Reshaping a nanobody against 3-octaprenyl-4-hydroxybenzoate carboxy-lyase

How does a protein grip a surface where carboxylates, basic side chains and exposed backbone all prefer the company of water? Each polar group it buries needs a new partner, and each nonpolar group needs somewhere to fit. That is the problem posed by this patch of helix, strand and loop on 3-octaprenyl-4-hydroxybenzoate carboxy-lyase from a Kiritimatiellaceae bacterium. All the structures and binding outcomes here come from computation, and none has been measured.

The target sequence: MNLVLALTGASGSYVAKSIMKKSKWPITLIASKMGRMVYEQEVDNFSWLEENADQVWKDSDLSATVSSGSVPTVGMVVVPCSANTLGKVSHGIADSLVSRAVHCHLKERRKVVLCIREAPWSSITAKNASLFSEAGGIVMPVSPPYYMGKGRKPDEIKVSEMLDFYADHVLSLFGQEADQTWEDVRKWGNK

The starting nanobody: QVQLVESGGGSVQAGGSLRLSCAASGSDIDSLAMAWFRQAPGKGREGVAVIGFSTYYADAVKGRFTISQDNAKNTLYLQMNSLKPEDTAMYYCAAIRGYRSRRGLLEASVYEYWGQGTQVTVSS

The predicted pose of the binder on its target:
């Protein structure tokens, strides 16, 4: 079974690369044009994600089988998740492959994680996040905890390390064991 | 129900240029992975260029051919420059909806929809 990884037009695209590198499951990749464009601005050539995915779909393909309840998945991660995508899926708007796949995961009671980086939140964003959570989805801001640094000062920690830690946490929501660094931080955080 | 119709083939001297077109109907091409293949007499179909999210080219045409698409016209193009006699073949347009990145998108066997072909002849 594949993990569905979807990119929308928002900042935070490195997390998608980290998940692709770390996932033990084959990846079904879905991307919008804006999701590809932001990834290329922030990270590197989108062809790397395309080549490393098990299956690739364009967001504009509304007939794709990944939006069918009869096709089993491990679950779905939308990273980065735009405020527009959050708003649509919180209100049942399914006008793209990503939004249709999110809706399908919700109705099949499969795990769906929306990785929101935008800050600050308007009251509209907060209300939409609440609605999505009530619908059985997971809203997970891209805000890895500072204790992941294990006593290091902020200027000693790379942004990529923080985002790699976040990616490990996302994958743990689907049952993937964290690497040694994540395990050490988890023990520390359980005090 | 995706239908593909190629045009723009013809005869040209070595070093010349041609632009092939592939008109699609039954689906929007921006929801598809699109490709050009060619078949020389007595040979199998050979991948030339692919456009999914990214473009890919066969080594033999890299730097000389450019694949592109115009979504408003629902049309795929192949701009062929610096043509060589070895480029002589029947050129086919092909498409598929979703695809596997582990399989070569230059492999004919992965494509579901095909056009009838357009002949390109390059004389020395």
């Amino acid at each position: 079974m594949n993990l569905v990884l979807a990119l929308t037009g928002a900042s935070g695209s490195y997390v998608a690369k980290s998940i692709m590198k770390k996932s033990k499951w084959p990846i079904t990749l879905i991307a919008s044009k804006m999701g590809r464009m932001v990834y290329e601005q922030e990270v590197d050539n989108f062809s790397w994600l395309e080549e490393n995915a098990d299956q690739v779909w364009k967001d504009s393909d509304l007939s794709a089988t990944v939006s069918s309840g009869s096709v089993p998945t491990v679950g779905m991660v939308v990273v980065p998740c735009s405020a527009n995508t959050l708003g649509k899926v919180s209100h049942g708007i399914a006008d793209s492959l990503v939004s249709r796949a999110v809706h399908c995961h919700l109705k099949e009671r499969r795990k769906v994680v929306l990785c929101i980086r935008e800050a600050p939140w308007s009251s509209i964003t907060a209300k939409n996040a609440s609605l999505f959570s009530e619908a059985g989805g997971i809203v997970m801001p891209v805000s890895p905890p500072y204790y992941m640094g294990k006593g290091r000062k902020p200027d000693e920690i790379k942004v990529s390390e923080m985002l790699d830690f976040y990616a490990d946490h996302v994958l743990s929501l689907f049952g993937q064991e964290a690497d040694q660094t994540w395990e050490d931080v988890r023990k520390w955080g359980n005090k | 129900q995706v239908q593909l119709v190629e045009s723009g083939g013809g005869s040209v001297q070595a070093g010349g240029s041609l632009r092939l077109s592939c008109a699609a109907s039954g689906s929007d091409i921006d929801s598809l992975a699109m490709a050009w293949f060619r078949q020389a007499p007595g040979k199998g179909r050979e991948g030339v260029a692919v456009i999914g999210f990214s473009t890919y080219y066969a080594d033999a045409v890299k730097g000389r051919f450019t694949i592109s698409q115009d979504n408003a016209k629902n049309t795929l193009y192949l701009q062929m420059n610096s043509l060589k006699p070895e480029d002589t073949a029947m050129y086919y347009c092909a498409a598929i909806r979703g695809y596997r990145s582990r399989r070569g998108l230059l492999e004919a066997s992965v494509y579901e929809y095909w056009g009838q072909g357009t002949q390109v002849t390059v004389s020395s």

Numbering runs sequentially along each chain, with no antibody scheme. At the start, the binder's CDR1 lies against the target loop from Lys58 to Asp61. In CDR2, Phe53 sits among target Ala31, Arg36, Phe46, Val56, Trp57 and Lys58. In CDR3, Tyr99 pairs backbones with target Val56 and hydrogen bonds to target Glu50. Each round makes swaps in the parent, the best design so far.

We begin with S31N/Y56R, which is predicted to bind much worse. In CDR1, Asn31 adds a hydrogen bond to target Ser60, but its neighbour Asp30 loses a backbone bond to that serine. In CDR2, Arg56 exchanges the tyrosine's hydrogen bond to target Glu50 for a salt bridge with target Glu51. New polar contacts need not repay the ones they displace.

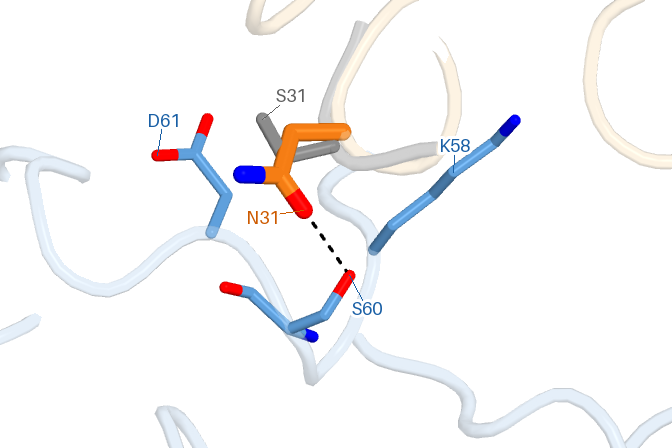
S31N near target Lys58, Ser60 and Asp61, with the old side chain gray, the new one orange and target residues blue. Throughout, dashed lines are the polar contacts of just the one model drawn; a bond that most other predictions lack is treated as absent in the text.

G52R/Y56F is expected to reduce affinity sharply. The model cannot place this binder reliably, so we have no new contacts to read. In the parent, Gly52 of CDR2 bonds through its backbone to target Lys58, and Tyr56 bonds to target Glu50. Crowding at the glycine or loss of the tyrosine hydroxyl could be responsible.

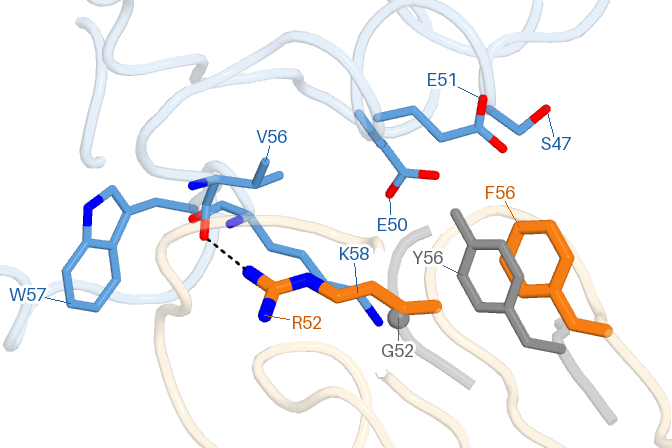
G52R/Y56F with target Glu50, Val56 and Lys58 among the residues drawn.

The conservative pair S31T/R97K is expected to hurt. Thr31 rests on target Ser60 and Asp61 just as serine does. In CDR3, Lys97 keeps the hydrogen bond to target Ser63 but not the salt bridge to target Asp61, and binder Asp30 loses its bridge to target Lys33. We cannot separate these effects.

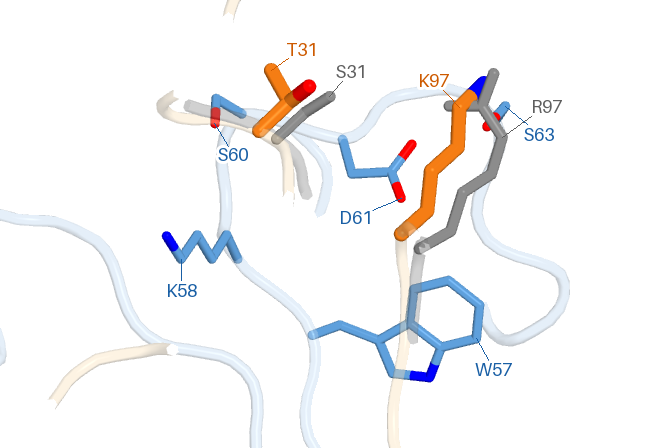
S31T/R97K beside target Ser60, Asp61 and Ser63.

With S31N/Y99W, the design is predicted to bind far worse. Trp99 preserves the tyrosine's contacts and also reaches target Lys58. However, binder Ser54 loses a hydrogen bond to target Glu50, and Asn31 again bonds to target Ser60 while binder Asp30 lets go of it. Either larger side chain may be disturbing its neighbours.

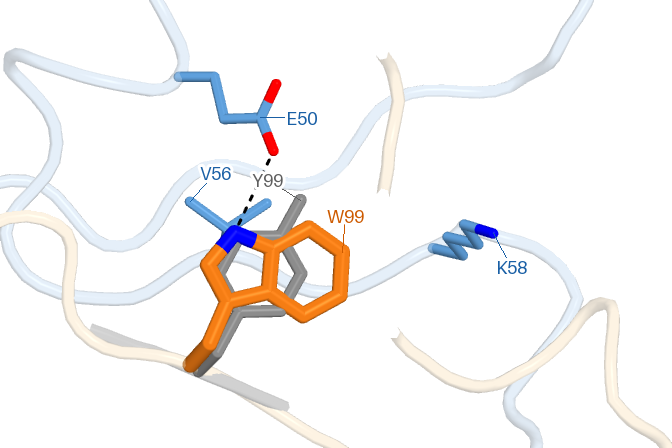
Y99W with target Glu50, Val56 and Lys58.

Next comes R102L, in CDR3, which is expected to enhance affinity. The arginine has no lasting contact with the target. Leucine lies against target Ser47, Glu50 and Glu51, and its backbone bonds to Glu51. Binder Ser54 and Arg103 also gain hydrogen bonds to this helix, though Arg97 releases target Ser63. Glutamate has a nonpolar stem, and covering it plausibly helps the loop settle. This design becomes the parent.

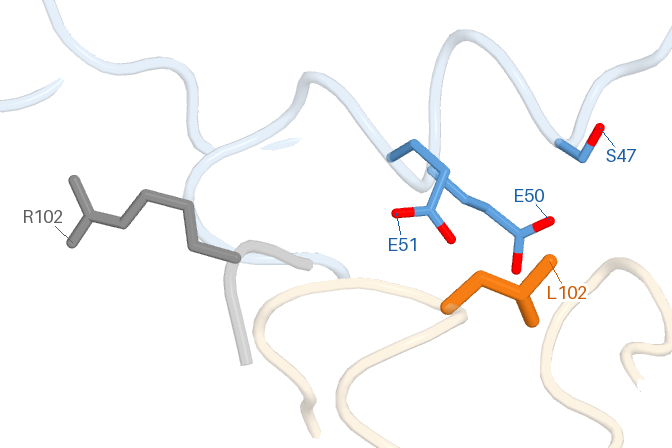
R102L against target Ser47, Glu50 and Glu51, with the old binder laid onto the new pose.

R97E/R100K is predicted to leave affinity about unchanged. That is striking, because Glu97 replaces a salt bridge to target Asp61 with a close approach of like charges. Its packing on target Trp57 and hydrogen bond to target Ser63 may compensate. Lys100 only grazes the target, as the arginine does in this parent, and we keep neither swap.

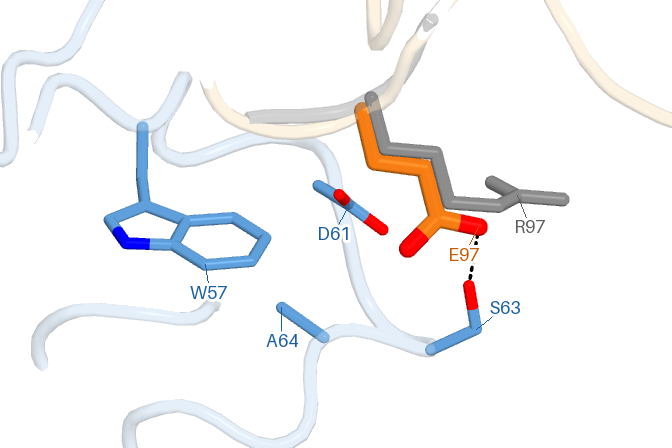
R97E near target Trp57, Asp61 and Ser63.

L32E/F53W is predicted to bind worse. Glu32 keeps the leucine's backbone bond to target Lys58. Trp53 gains target Ser32 and Lys33 but leaves target Val56 and Trp57, suggesting that the bigger ring sits differently in the pocket. The new charge in CDR1 could also contribute.

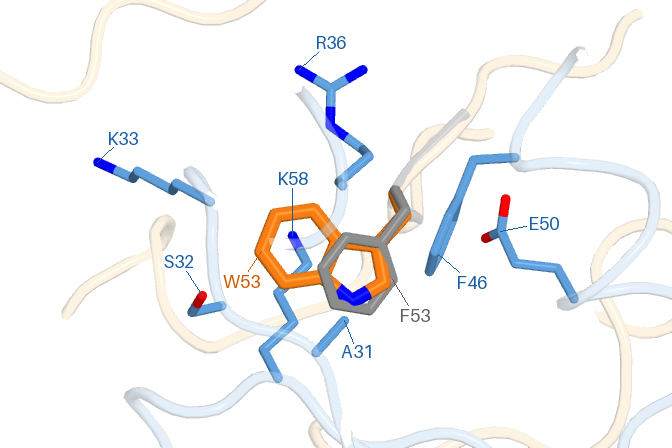
F53W among target Ala31, Ser32, Lys33, Arg36, Phe46, Glu50 and Lys58.

R100P is expected to neither help nor hurt. Like arginine, proline merely brushes the target around Asp54 and Gln55, and the small shifts elsewhere go both ways. This side chain seems to contribute little, and the parent stands.

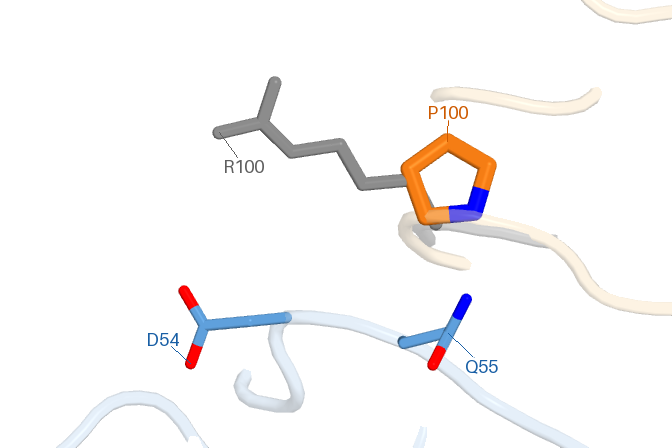
R100P beside target Asp54 and Gln55.

The pair S31N/R103K is expected to reduce affinity. Lys103 retains the backbone bond to target Glu51 without the arginine's packing there, and binder Leu102 slips off target Ser47. Asn31 once more adds its bond to target Ser60. Every design carrying it has fallen behind, but always with another swap present.

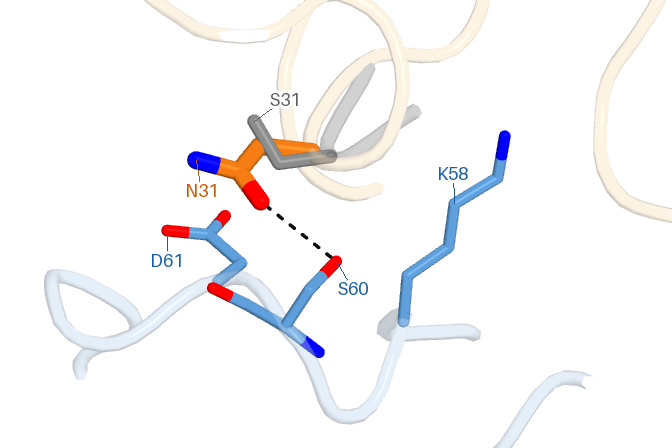
S31N with target Lys58, Ser60 and Asp61.

G52Y/R103H is expected to hurt badly. Tyr52 spreads over target Val56, Trp57 and Lys58, but binder Leu32 loses its backbone bond to Lys58 and CDR1 rearranges. His103 gives up the arginine's hold on target Glu51. The new ring's contacts appear to come at the expense of the surrounding fit.

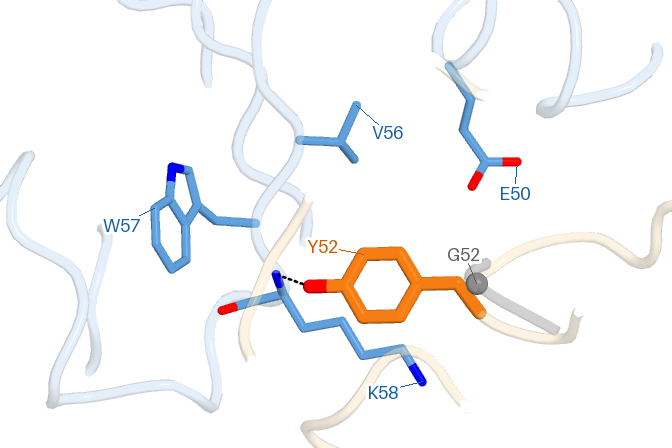
G52Y near target Glu50, Val56, Trp57 and Lys58.

For R97H/R103S, the prediction is better binding. His97 replaces the salt bridge to target Asp61 with hydrogen bonds to Asp61 and target Ser63. Ser103 keeps the backbone bond to target Glu51 and adds one from its hydroxyl. Short polar groups may meet these carboxylates at less cost than long, flexible arginines. We cannot divide the credit, and both swaps enter the parent.

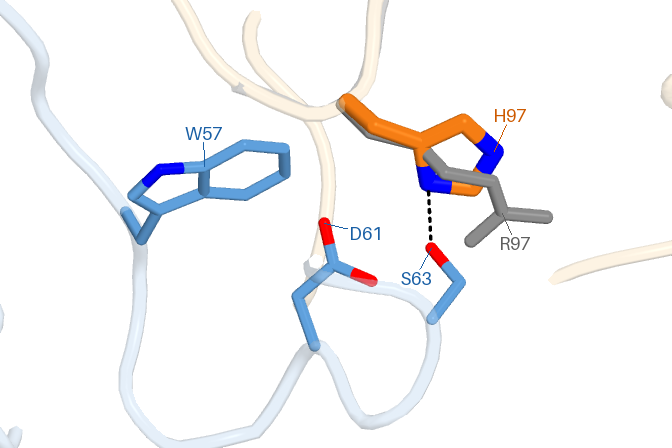
R97H with target Trp57, Asp61 and Ser63.

G52L on its own is predicted to bind much worse. Leucine touches target Val56 and Lys58, but the glycine's backbone bond to Lys58 disappears, and binder residues 101 to 103 lose contacts with target Glu51. Together with the arginine and tyrosine results, this suggests that a bulky side chain here keeps the binder from seating.

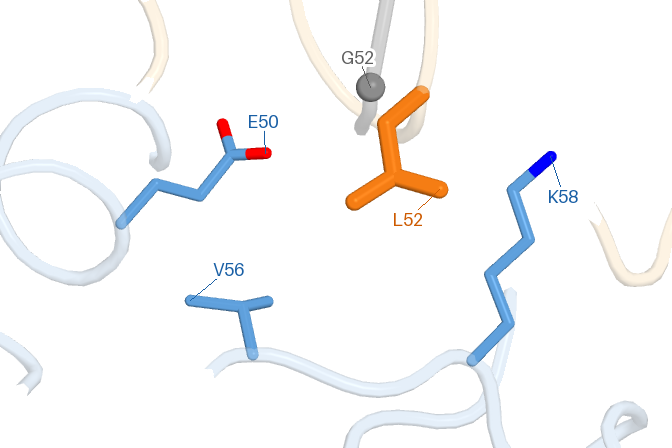
G52L beside target Glu50, Val56 and Lys58.

F53Y/S101N is expected to help. Tyr53 keeps all the phenylalanine's packing, and its hydroxyl reaches the backbone of target Ala31, Trp57 and Asp59. In CDR3, Asn101 touches target Glu51 as serine does and adds a bond to its backbone. CDR1 gains hydrogen bonds too, although binder Asp30 loses its salt bridge to target Lys33. Satisfying the target's backbone is a likely reason for the gain, and both swaps carry forward.

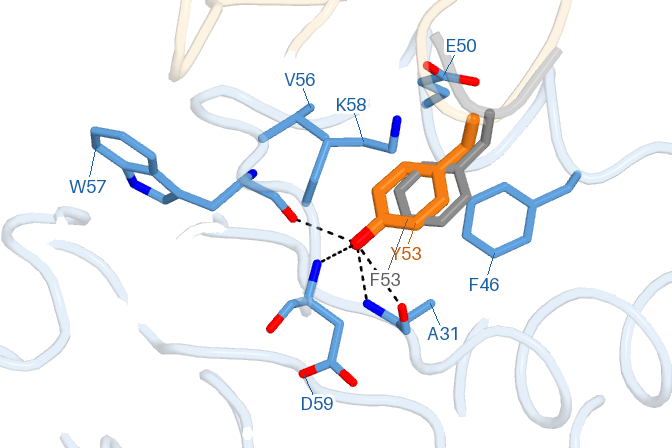
F53Y among target Ala31, Phe46, Glu50, Val56, Trp57, Lys58 and Asp59.

With N101H/L102H, we expect a large drop in affinity. His101 still bonds to the backbone of target Glu51, but His102 touches only that residue, abandoning the leucine's packing on target Ser47 and Glu50 and its backbone bond to Glu50. Binder Arg100 and Ser103 lose their bonds to target Gln55 and Glu51, respectively, so the whole stretch seems to shift.

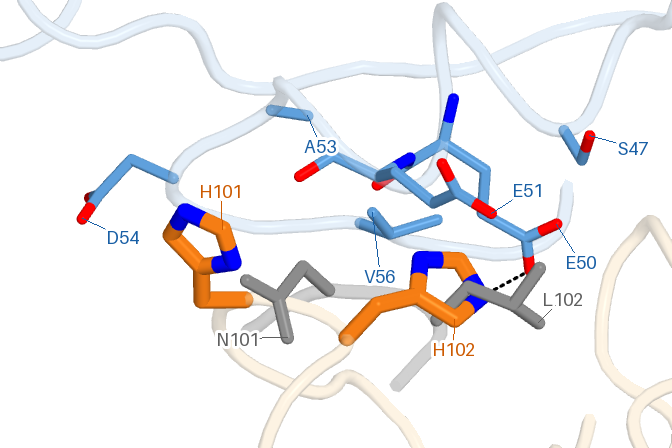
N101H/L102H near target Ser47, Glu50, Glu51 and Asp54.

N101H/L102K is expected to hurt. Lys102 forms a salt bridge with target Glu51 but likewise leaves target Ser47 and Glu50, while His101 scarcely makes contact. Binder Arg100 and Ser103 lose the same bonds. Since His101 is shared with the previous round, lysine appears less costly than histidine at 102, yet its charge does not rescue the pair.

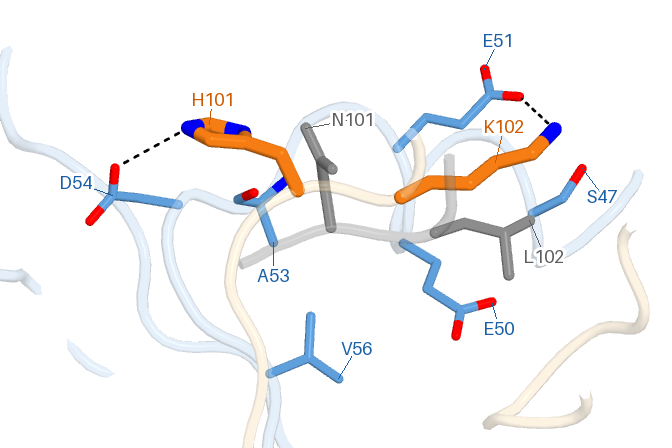
N101H/L102K near target Ser47, Glu50, Glu51 and Ala53.

S54D, in CDR2, is predicted to bind worse. The serine hydroxyl bonds to target Glu50. Aspartate loses that bond and, despite a salt bridge to target Arg36, brings negative charge close to target Glu40 and Glu50. Repulsion probably outweighs the new attraction.

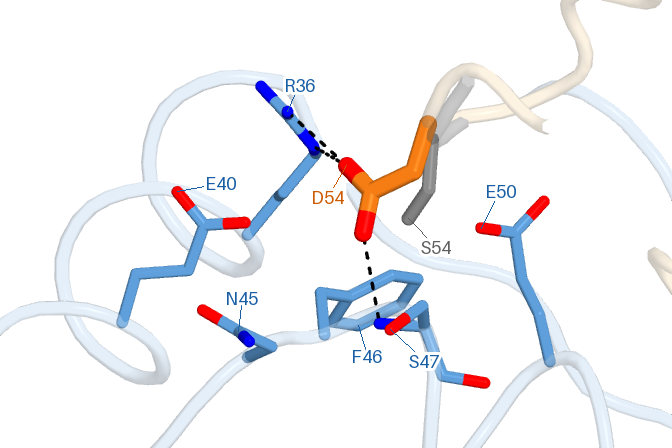
S54D among target Arg36, Glu40, Ser47 and Glu50.

S31Q/S54R is also expected to reduce affinity. Arg54 bridges to target Glu40 but approaches target Arg36, and the serine's side-chain bonds to target Ser47 and Glu50 are gone. Gln31 loses the backbone bond to target Ser60, so it may share the blame. Still, either charge at binder position 54 meets a like charge.

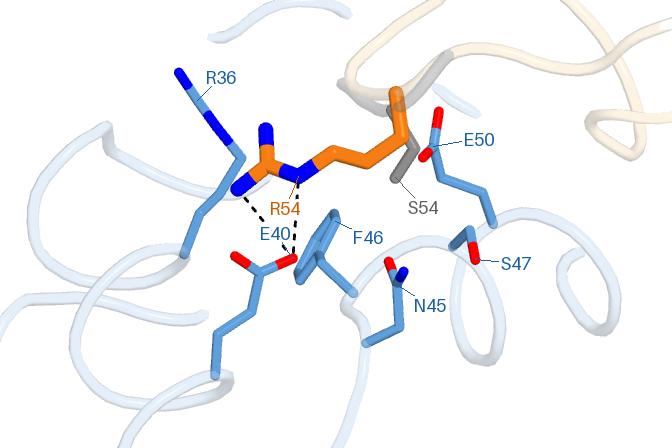
S54R among target Arg36, Glu40, Phe46, Ser47 and Glu50.

Y53L/Y99N is predicted to bind far worse. Leu53 stays in the pocket but lacks the hydroxyl's bonds to the target backbone and no longer packs against target Arg36 or Trp57. Asn99 keeps the backbone pairing with target Val56 but loses the ring's packing on Val56 and Glu50, along with the hydrogen bond to Glu50. Smaller side chains apparently cannot replace this pair of tyrosines.

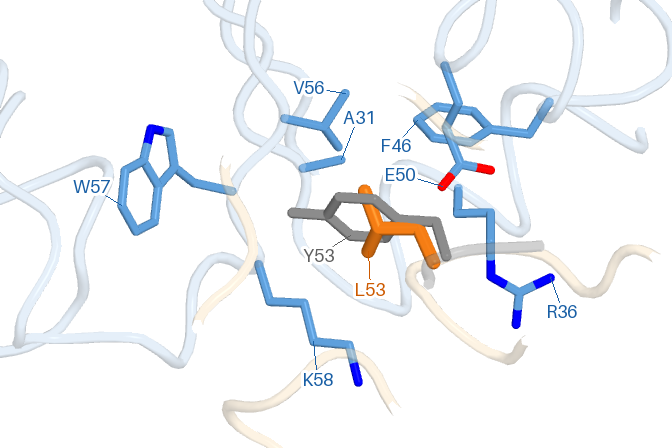
Y53L among target Ala31, Arg36, Phe46, Glu50, Val56, Trp57 and Lys58.

The best design overall carries F53Y/R97H/S101N/R102L/R103S. It is predicted to bind far better than the start, with a confidently modelled interface.

Its sequence: QVQLVESGGGSVQAGGSLRLSCAASGSDIDSLAMAWFRQAPGKGREGVAVIGYSTYYADAVKGRFTISQDNAKNTLYLQMNSLKPEDTAMYYCAAIHGYRNLSGLLEASVYEYWGQGTQVTVSS

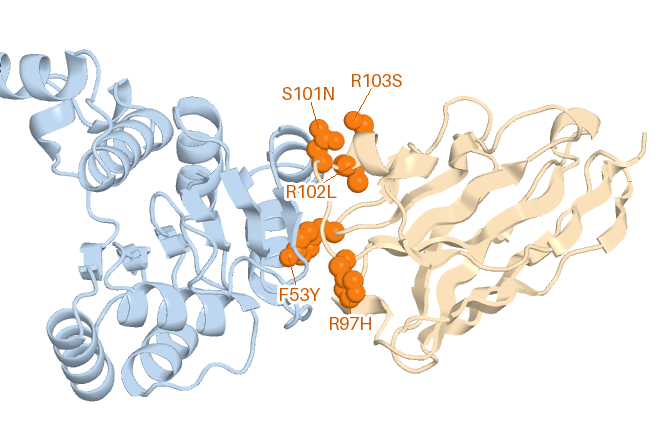
The final complex, with the target pale blue, the binder pale orange and side chains that differ from the start as orange spheres.

So what does this target want? The predictions favor a close-fitting CDR2: glycine at binder position 52, tyrosine at 53 to fill the pocket and bond to the target backbone, and a small, neutral serine at 54. In CDR3 they favor Tyr99 across target Glu50 and Val56, nonpolar Leu102 against the helix, and compact hydrogen bonders, with His97 at target Asp61 and Asn101 and Ser103 at target Glu51. Those last three each arrived with another swap, so their separate worth is uncertain. Binder position 100 looks tolerant, and nothing tried at 31 improves on serine.

The predictions argue against bulk at binder position 52, charge at 54, and replacing the tyrosines with smaller residues. Acidic as this surface is, a new salt bridge is no guarantee of progress: the modelled gains come with snug packing and well-placed hydrogen bonds, often to backbone.